The target is a DUF86 domain-containing protein from Sphingomonadaceae.

Target sequence: MGRPLTDLDLRLAAELDHARDMLVMMGDELSTDFAVVSRHGLSLQAIDIVGQMLGHIANVVRSEDRPHAVEQIGMCDLKAKLSRAA

Starting nanobody, numbered sequentially rather than by an antibody scheme: QVQLQESGGGLVQAGGSLRVSCAASGRSVSDLIMAWFRQAPGKEREFLAAMGLAGFTVYGDSVRGRFTISRDYAKNSVDLQLDGLRPEDTAVYYCAADGNGFVRLLGGEADYWGQGTQVTVSS

Co-folded model of the target and the binder:
């Protein structure tokens, strides 16, 4: 039987999505200046990666079948960390 | 194995608009950094736009304000809306994808490339 979702689970997932949205807004704002993109490309790349990570974690937290949700993650390092048996 | 297929190119009058599309197969567009380039005869390939994994966008200076990149999850595609077209926008438009990071794409390197779609802007 799958793990029952709580109201807290849904609120946690929503806060993770909000954090992702804030990073996307930051990336969009910074990327309007190509001098910033050229000079700080690795930092913008890090913002992008963290945003994607937050989205994946939110999806797992709100899932009725969390092992299945973990298996759908395309980010290999994150998938491996979340798949570790305790 | 990812395959990219561009479509939507054609002939348009100066000042007009086109929408080019890049359909991906083999992976979700949400797991790929997708970018558009173009190459005119006798010129080097030029970066136009990229969409990051989380969804923020980067534009080259020559097209900022005129071109808009977007994702269509239902079609598993990344589209480029081309507005205010000029004869100098005439080129083959290429889709590219990378799984590692958009810094490689900004340098013109990518894991996957499409075959290209011709856009021709008449005066």
């Amino acid at each position: 039987m799958g793990r029952p979702l709580t109201d807290l689970d849904l609120r946690l997932a929503a806060e993770l999505d909000h954090a992702r949205d804030m990073l996307v807004m930051m990336g969009d704002e910074l990327s309007t200046d190509f001098a910033v993109v050229s000079r700080h490309g690795l930092s913008l790349q890090a913002i992008d990666i963290v945003g994607q990570m937050l989205g994946h974690i939110a999806n797992v937290v709100r899932s009725e079948d969390r092992p299945h949700a973990v298996e759908q993650i395309g980010m290999c390092d994150l998938k491996a960390k979340l798949s570790r048996a305790a | 194995q990812v395959q990219l297929q561009e479509s939507g190119g054609g002939l348009v009058q100066a000042g007009g608009s086109l929408r080019v599309s890049c359909a991906a197969s083999g992976r979700s567009v949400s797991d790929l950094i997708m970018a558009w380039f173009r190459q005119a005869p006798g010129k080097e390939r030029e970066f136009l736009a990229a969409m990051g994994l989380a969804g923020f966008t980067v534009y080259g200076d020559s097209v900022r304000g005129r071109f808009t990149i977007s994702r269509d999850y239902a079609k598993n595609s990344v589209d480029l809306q081309l507005d205010g077209l000029r004869p100098e926008d005439t080129a083959v438009y290429y889709c590219a994808a990378d799984g590692n990071g958009f810094v490689r794409l900004l340098g013109g390197e990518a894991d996957y490339w499409g075959q290209g779609t011709q856009v021709t802007v008449s005066s």

All structures and effects on binding described here were computed, not measured.

In the first round, the F56Y/G101Y substitution was predicted to reduce affinity sharply. The binder's Phe56, in CDR2, had rested against Val24, Gly27, Asp28, Leu44 and Asp48 on the target's helices, while Gly101 in CDR3 only grazed target Gln45. The variant could not be placed reliably. Burying a new hydroxyl or replacing a flexible glycine with a ring could each be costly, and the parent was kept.

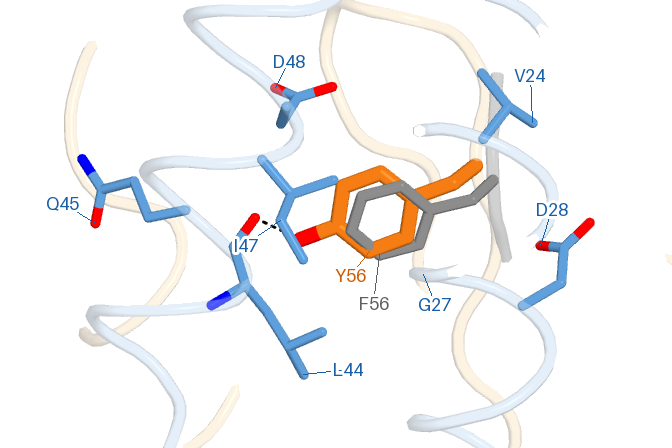
F56Y beside target Val24, Leu44 and Asp48, with the old side chain gray, the new one orange and target residues blue. Dashes in these pictures mark polar contacts in a single prediction; the text follows the consensus of the predictions, so the two can differ.

The G52F/L53V/F56W variant was expected to bind less tightly than the parent. In the parent's CDR2, Gly52 had only brushed target Asp48, while Leu53 hydrogen-bonded to it through the backbone and leaned on Gln52. Two larger rings and a shorter, branched side chain reshaped this loop at once. With no dependable model of the complex, no single swap could be blamed.

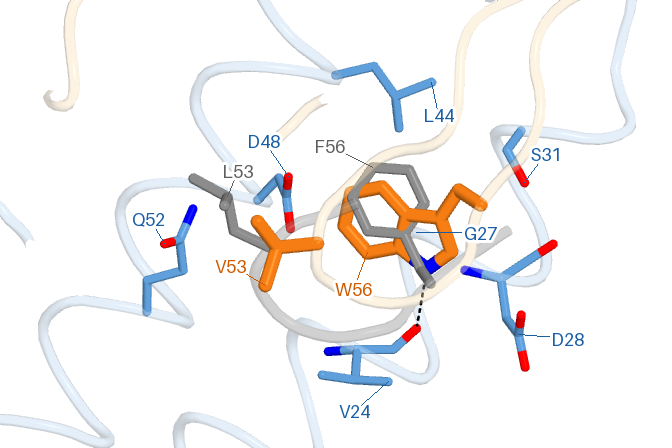
F56W and L53V near target Asp28, Asp48 and Gln52.

What happened to predicted binding with F56Y/G101F was that it fell steeply. Omitting the hydroxyl at binder position 101 did not restore a credible docking. Both this round and the first put tyrosine at 56 and a ring at 101, so the two possible causes remained entangled.

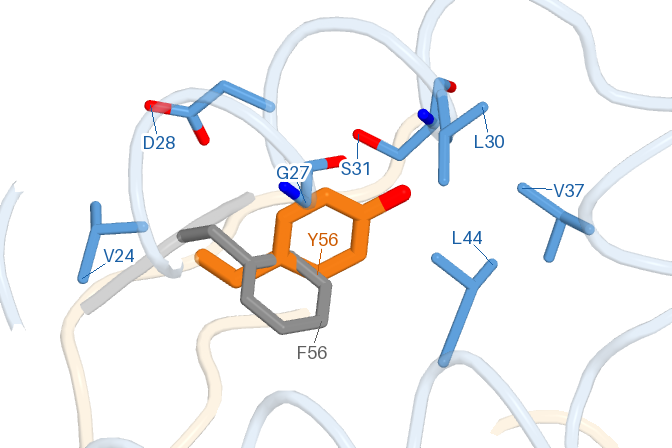
F56Y laid onto the parent's pose, near target Val24, Asp28 and Leu44.

With I33L/G52F/V103P, the modelled association seemed to improve greatly. The binder's new Phe52 lay against target Leu44 and Asp48, plausibly filling space that glycine had left empty. Pro103 in CDR3 kept valine's contacts with target Gly41 and Leu42 but lost its backbone hydrogen bond to Gln45; proline has no amide hydrogen, though it can stiffen a loop. Leu33 in CDR1 made no consistent contact.

Nearby, binder Phe56 gained target Ile47 and Phe102 gained Val37 and Gly41, while Ser30 lost a hydrogen bond to Gln52. The credit belonged to the three swaps jointly, and this variant became the parent.

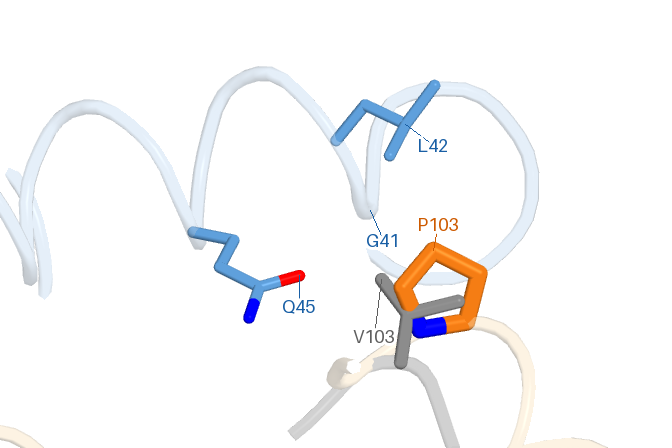
V103P beside target Gly41, Leu42 and Gln45.

With Y59W/F102W introduced, predicted affinity dropped markedly. The binder's Tyr59 in CDR2 had hardly reached target Phe34, but Phe102 in CDR3 had fitted against Val37, Gly41 and Gln45, with a backbone hydrogen bond to the last. A larger ring may have crowded that site, although the modelled arrangement was too uncertain to show it.

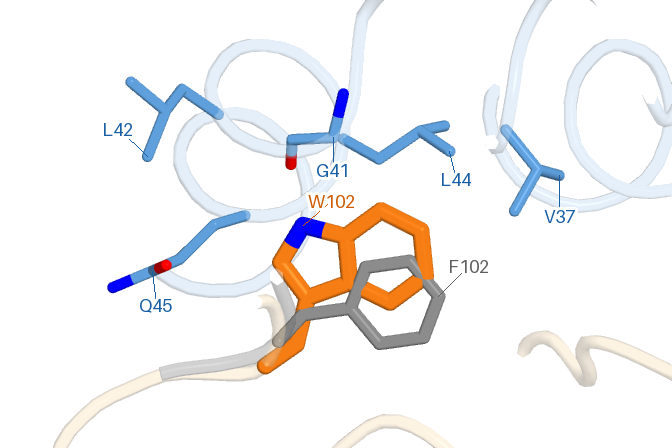
F102W near target Val37, Gly41 and Gln45.

The V58L/Y59Q substitution greatly reduced computed affinity. The binder's Val58 had sat against target Ser31 and Val37, where the longer leucine may have fitted poorly, and glutamine removed the aromatic ring next door. No trustworthy complex emerged to distinguish these effects.

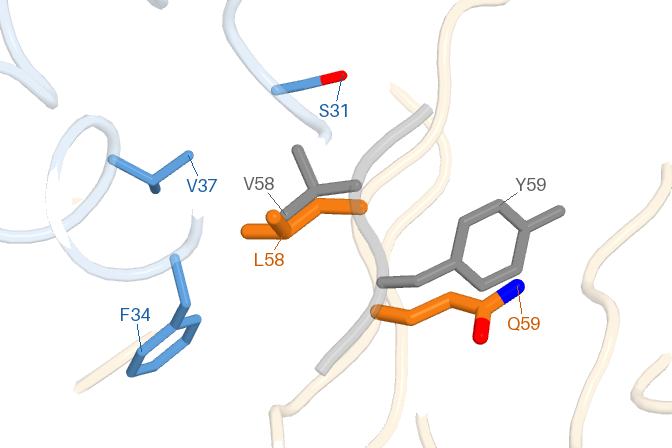
V58L and Y59Q near target Ser31, Phe34 and Val37.

The F52R/N100D/P103V variant was expected to bind far less tightly than the parent, and its placement was unresolved. It undid two of the parent's recent swaps and added a charge at binder position 100, at the fringe of target Gln45. Arginine at 52 might in principle pair with target Asp48, but it would be a poor substitute for a ring against Leu44.

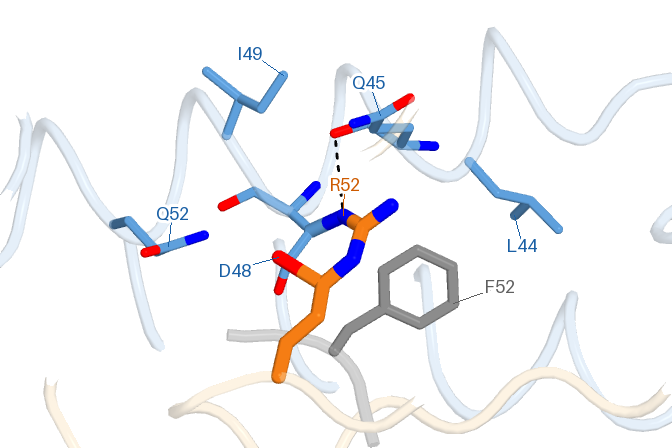
F52R near target Leu44, Gln45 and Asp48.

Predicted binding went down a long way with D31E/G55P/T57D. The binder's Asp31 and Gly55 had been marginal to the interface, while Thr57 made a backbone hydrogen bond to target Asp28. No reliable complex was found. Proline may have distorted CDR2, and aspartate at 57 may have been repelled by Asp28.

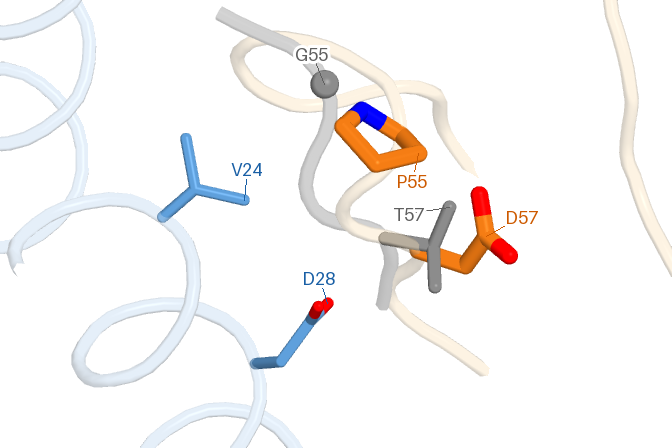
G55P and T57D laid onto the parent's pose, near target Val24 and Asp28.

With F56W/F102T, the computed association seemed to improve. The binder's Trp56 kept most of phenylalanine's contacts, exchanged target Ile47 for Ser31, and hydrogen-bonded to Asp28, as an indole NH can and a phenyl ring cannot. Thr102 surrendered the old CDR3 contacts and only skimmed target Gln45 and Ile49.

The binder also shifted. In CDR1, Arg27 now hydrogen-bonded to the backbone of target Gly74 and touched Cys76, and Asp31 met Gly74. Binder Phe47 left target Phe34, and Thr57 lost its bond to Asp28. Trp56 had been part of a loss in the second round, so its value probably depended on its surroundings. This variant became the parent.

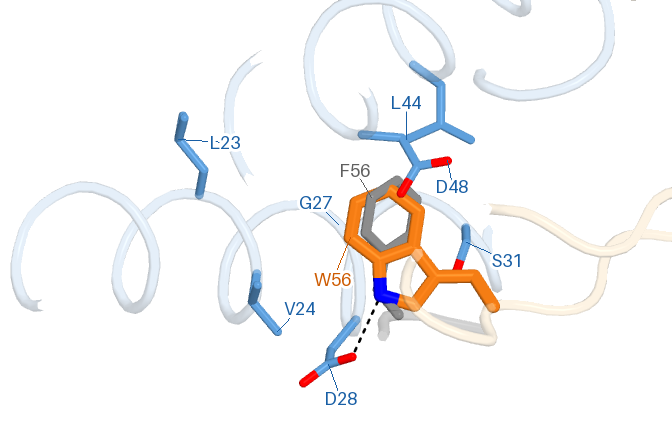
F56W among target Val24, Asp28, Ser31, Leu44 and Asp48.

With L53V/T57K/Y59R introduced, predicted affinity held steady. The binder's Val53 lost side-chain contact with target Asp48 and Ile49 but kept the backbone bond to Asp48 and the contact with Gln52. Lys57 and Arg59 remained peripheral, which may explain why their charges were tolerated. Without a gain, the parent stayed.

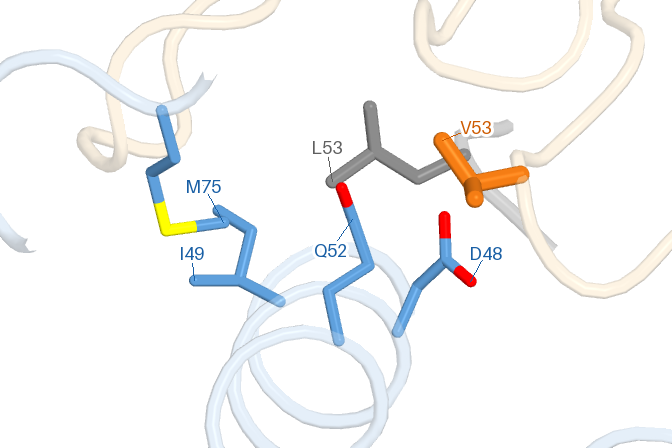
L53V beside target Asp48, Ile49 and Gln52.

The D31H/F52W/G107N substitution was predicted to weaken binding severely, and the variant found no convincing position on the target. The binder's Phe52 had been nestled among target Leu44, Gln45 and Asp48, where tryptophan may have been too large. Changes at Asp31, beside target Gly74, and at Gly107, just within reach of Leu42, could also have contributed.

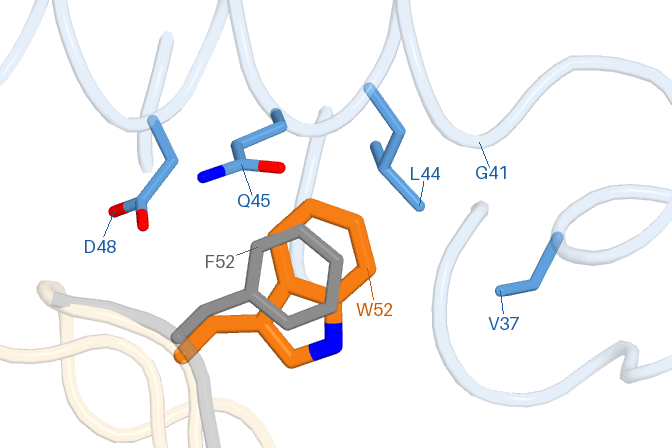
F52W near target Leu44, Gln45 and Asp48.

The F52L/A54L/D98N variant was expected to bind much more weakly than the parent. The binder's Leu52 no longer reached target Gln45, and Asn98 in CDR3 lost the hydrogen bond that aspartate had made to it. Trp56 also lost some contact with target Asp28. Leu54 kept its backbone bond to Asp48 and added contacts there and with Gly51 and Gln52. This and other gains apparently failed to compensate.

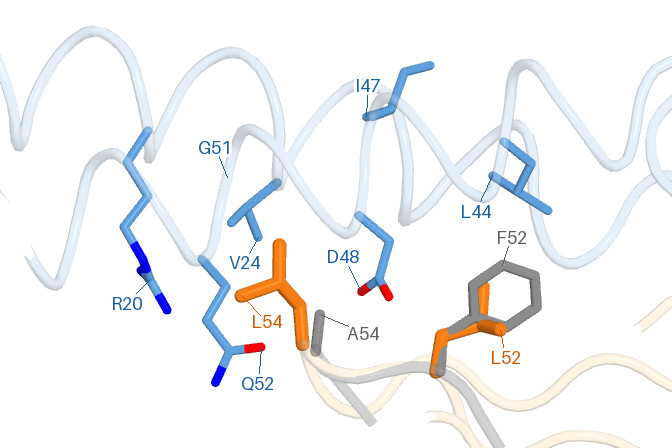
A54L and F52L near target Leu44, Asp48, Gly51 and Gln52.

With D31W/L105F, computed binding went down. The binder's Trp31 spread over target His56, Ile73, Gly74 and Met75, and Phe105 added side-chain contact to its backbone bond with Gln45. However, binder Arg27 lost its hold on Gly74 and Cys76, and Leu106 left Leu42. The larger rings may have displaced interactions worth more than those they made.

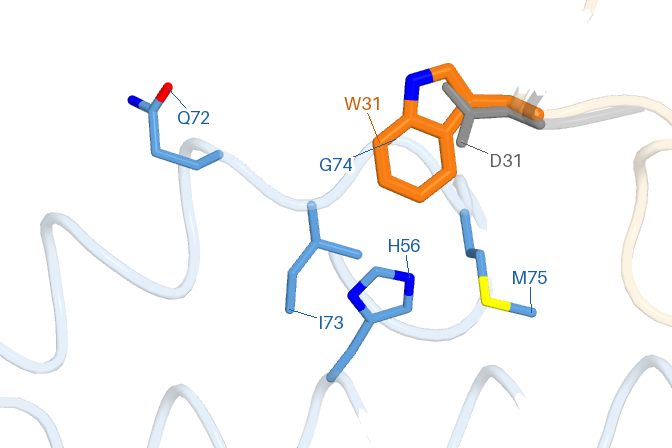
D31W beside target His56, Ile73, Gly74 and Met75.

With F52Y/L106F/G107N, the modelled association seemed to deteriorate badly. The binder's Tyr52 kept the same partners, Phe106 still covered target Gly41 and Leu42, and Asn107 came to rest on Leu42. Yet binder residues 105 and 106 both lost their backbone hydrogen bonds to Gln45, suggesting that this stretch of CDR3 had moved out of place.

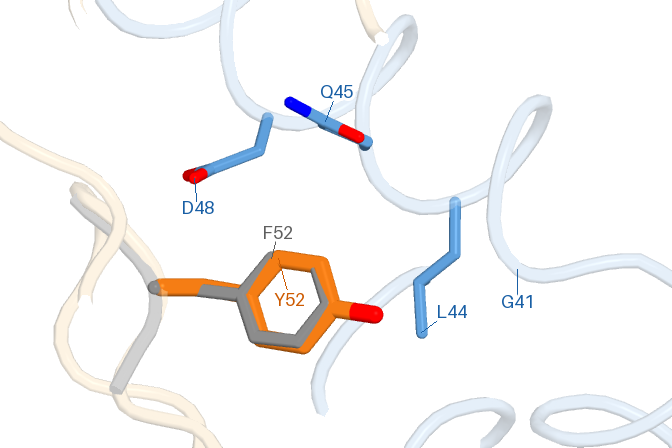
F52Y beside target Leu44, Gln45 and Asp48.

With W56F/G99N/P103V introduced, predicted affinity fell heavily. The binder's Phe56 lacked both the hydrogen bond to target Asp28 and the contact with Val24. Val103 touched only Gly41, whereas proline in the shifted parent had met Gln45, Ala46 and Ile49. Asn99, like the glycine before it, had no lasting partner. The result was consistent with roles for Trp56 and Pro103 but isolated neither.

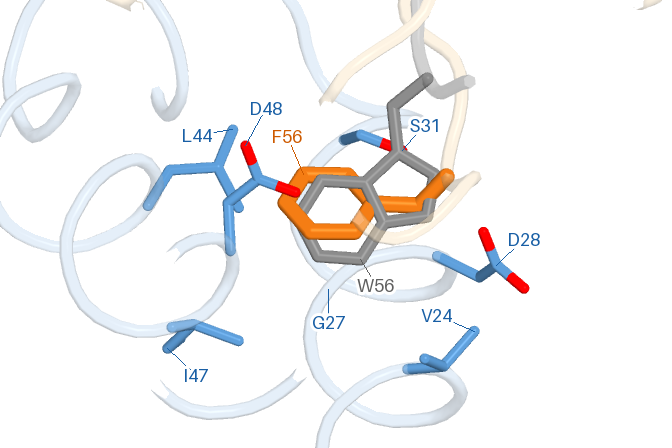
W56F among target Val24, Asp28, Leu44 and Asp48.

The L33H/W56L/R104Q substitution cut computed affinity drastically and left the docking uncertain. Leucine at binder position 56 could supply neither tryptophan's broad face nor its bond to target Asp28. Histidine also replaced Leu33, which in this parent lay against target Gln45, while Arg104 had been only at the edge of the interface.

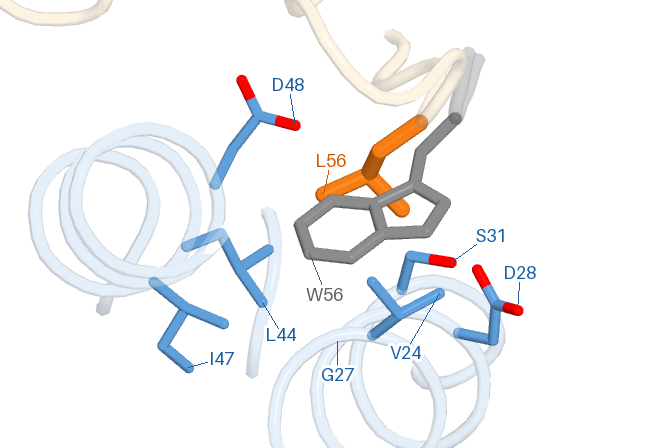
W56L near target Val24, Asp28 and Leu44.

The N100R/L106Q variant was expected to bind far less tightly than the parent. The binder's Arg100 stayed only loosely near target Asp77, with no salt bridge evident. Gln106 drew away from Gly41 and Leu42 and lost the backbone bond to Gln45. A new backbone bond from binder Arg104 to Gln45 apparently did not make up for this.

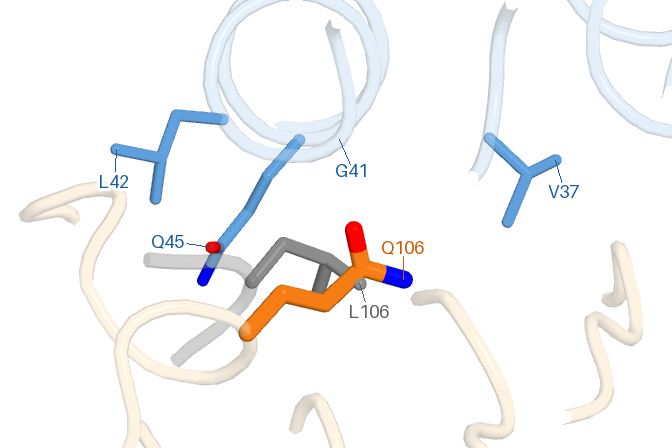
L106Q near target Gly41, Leu42 and Gln45.

With L105I/L106G, predicted binding stayed put. Gly106 gave up leucine's contacts with target Gly41 and Leu42, but both swapped binder residues kept their backbone bonds to Gln45. Binder Arg104 added another, and Pro103 reached Leu42. Since the unfavorable Phe106 and Gln106 variants had both lost the bond from 106, the main chain probably mattered more here than the side chain. The parent was retained.

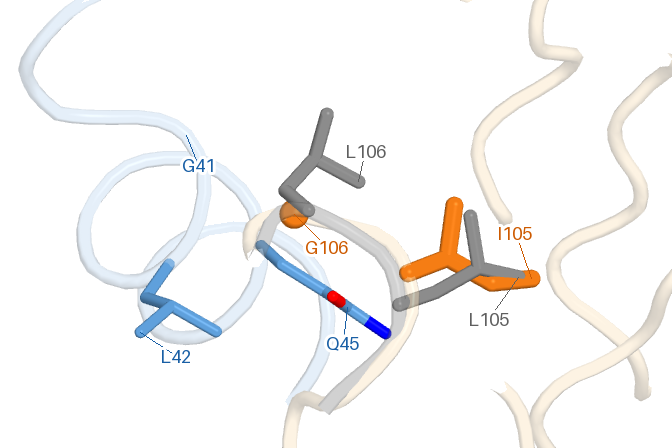
L106G and L105I beside target Gly41, Leu42 and Gln45.

The best design was thus the ninth-round variant, carrying I33L/G52F/F56W/F102T/V103P. It had a confidently modelled interface and was predicted to bind far better than the starting nanobody.

Final sequence: QVQLQESGGGLVQAGGSLRVSCAASGRSVSDLLMAWFRQAPGKEREFLAAMFLAGWTVYGDSVRGRFTISRDYAKNSVDLQLDGLRPEDTAVYYCAADGNGTPRLLGGEADYWGQGTQVTVSS

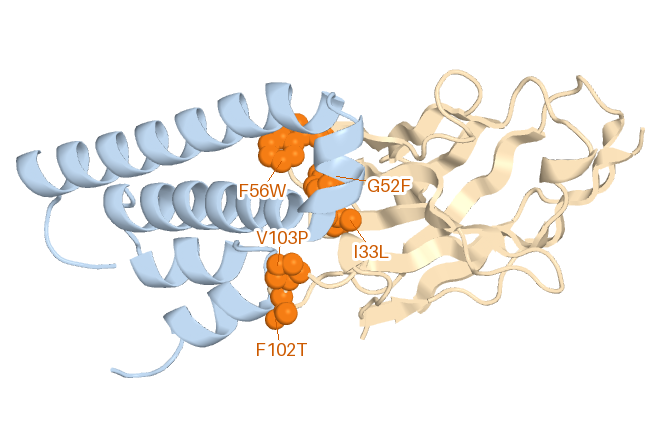
The final complex, with the target pale blue, the binder pale orange and side chains that differ from the start as orange spheres.

For this target, the predictions favor two aromatic side chains in the binder's CDR2: phenylalanine at 52 against target Leu44, Gln45 and Asp48, and tryptophan at 56, spanning Val24 to Leu44 and hydrogen-bonding to Asp28. Between them, the backbone of residues 53 and 54 engages target Asp48, and a compact valine at 58 meets Ser31 and Val37.

Target Gln45 is the other focus, contacted by binder Leu33 and Pro103 and hydrogen-bonded by Asp98 and the backbone of 105 and 106. A small residue at 102 accompanied the preferred pose, in which binder Arg27 reaches the target's Gly74 loop. Peripheral binder positions 57 and 59 accepted positive charges in that pose.

The predictions argue against replacing Phe52, shrinking Trp56, adding bulk at 31 that might dislodge Arg27, or disturbing the CDR3 backbone beside target Gln45. Because every round combined swaps, these preferences are inferences about residues acting together.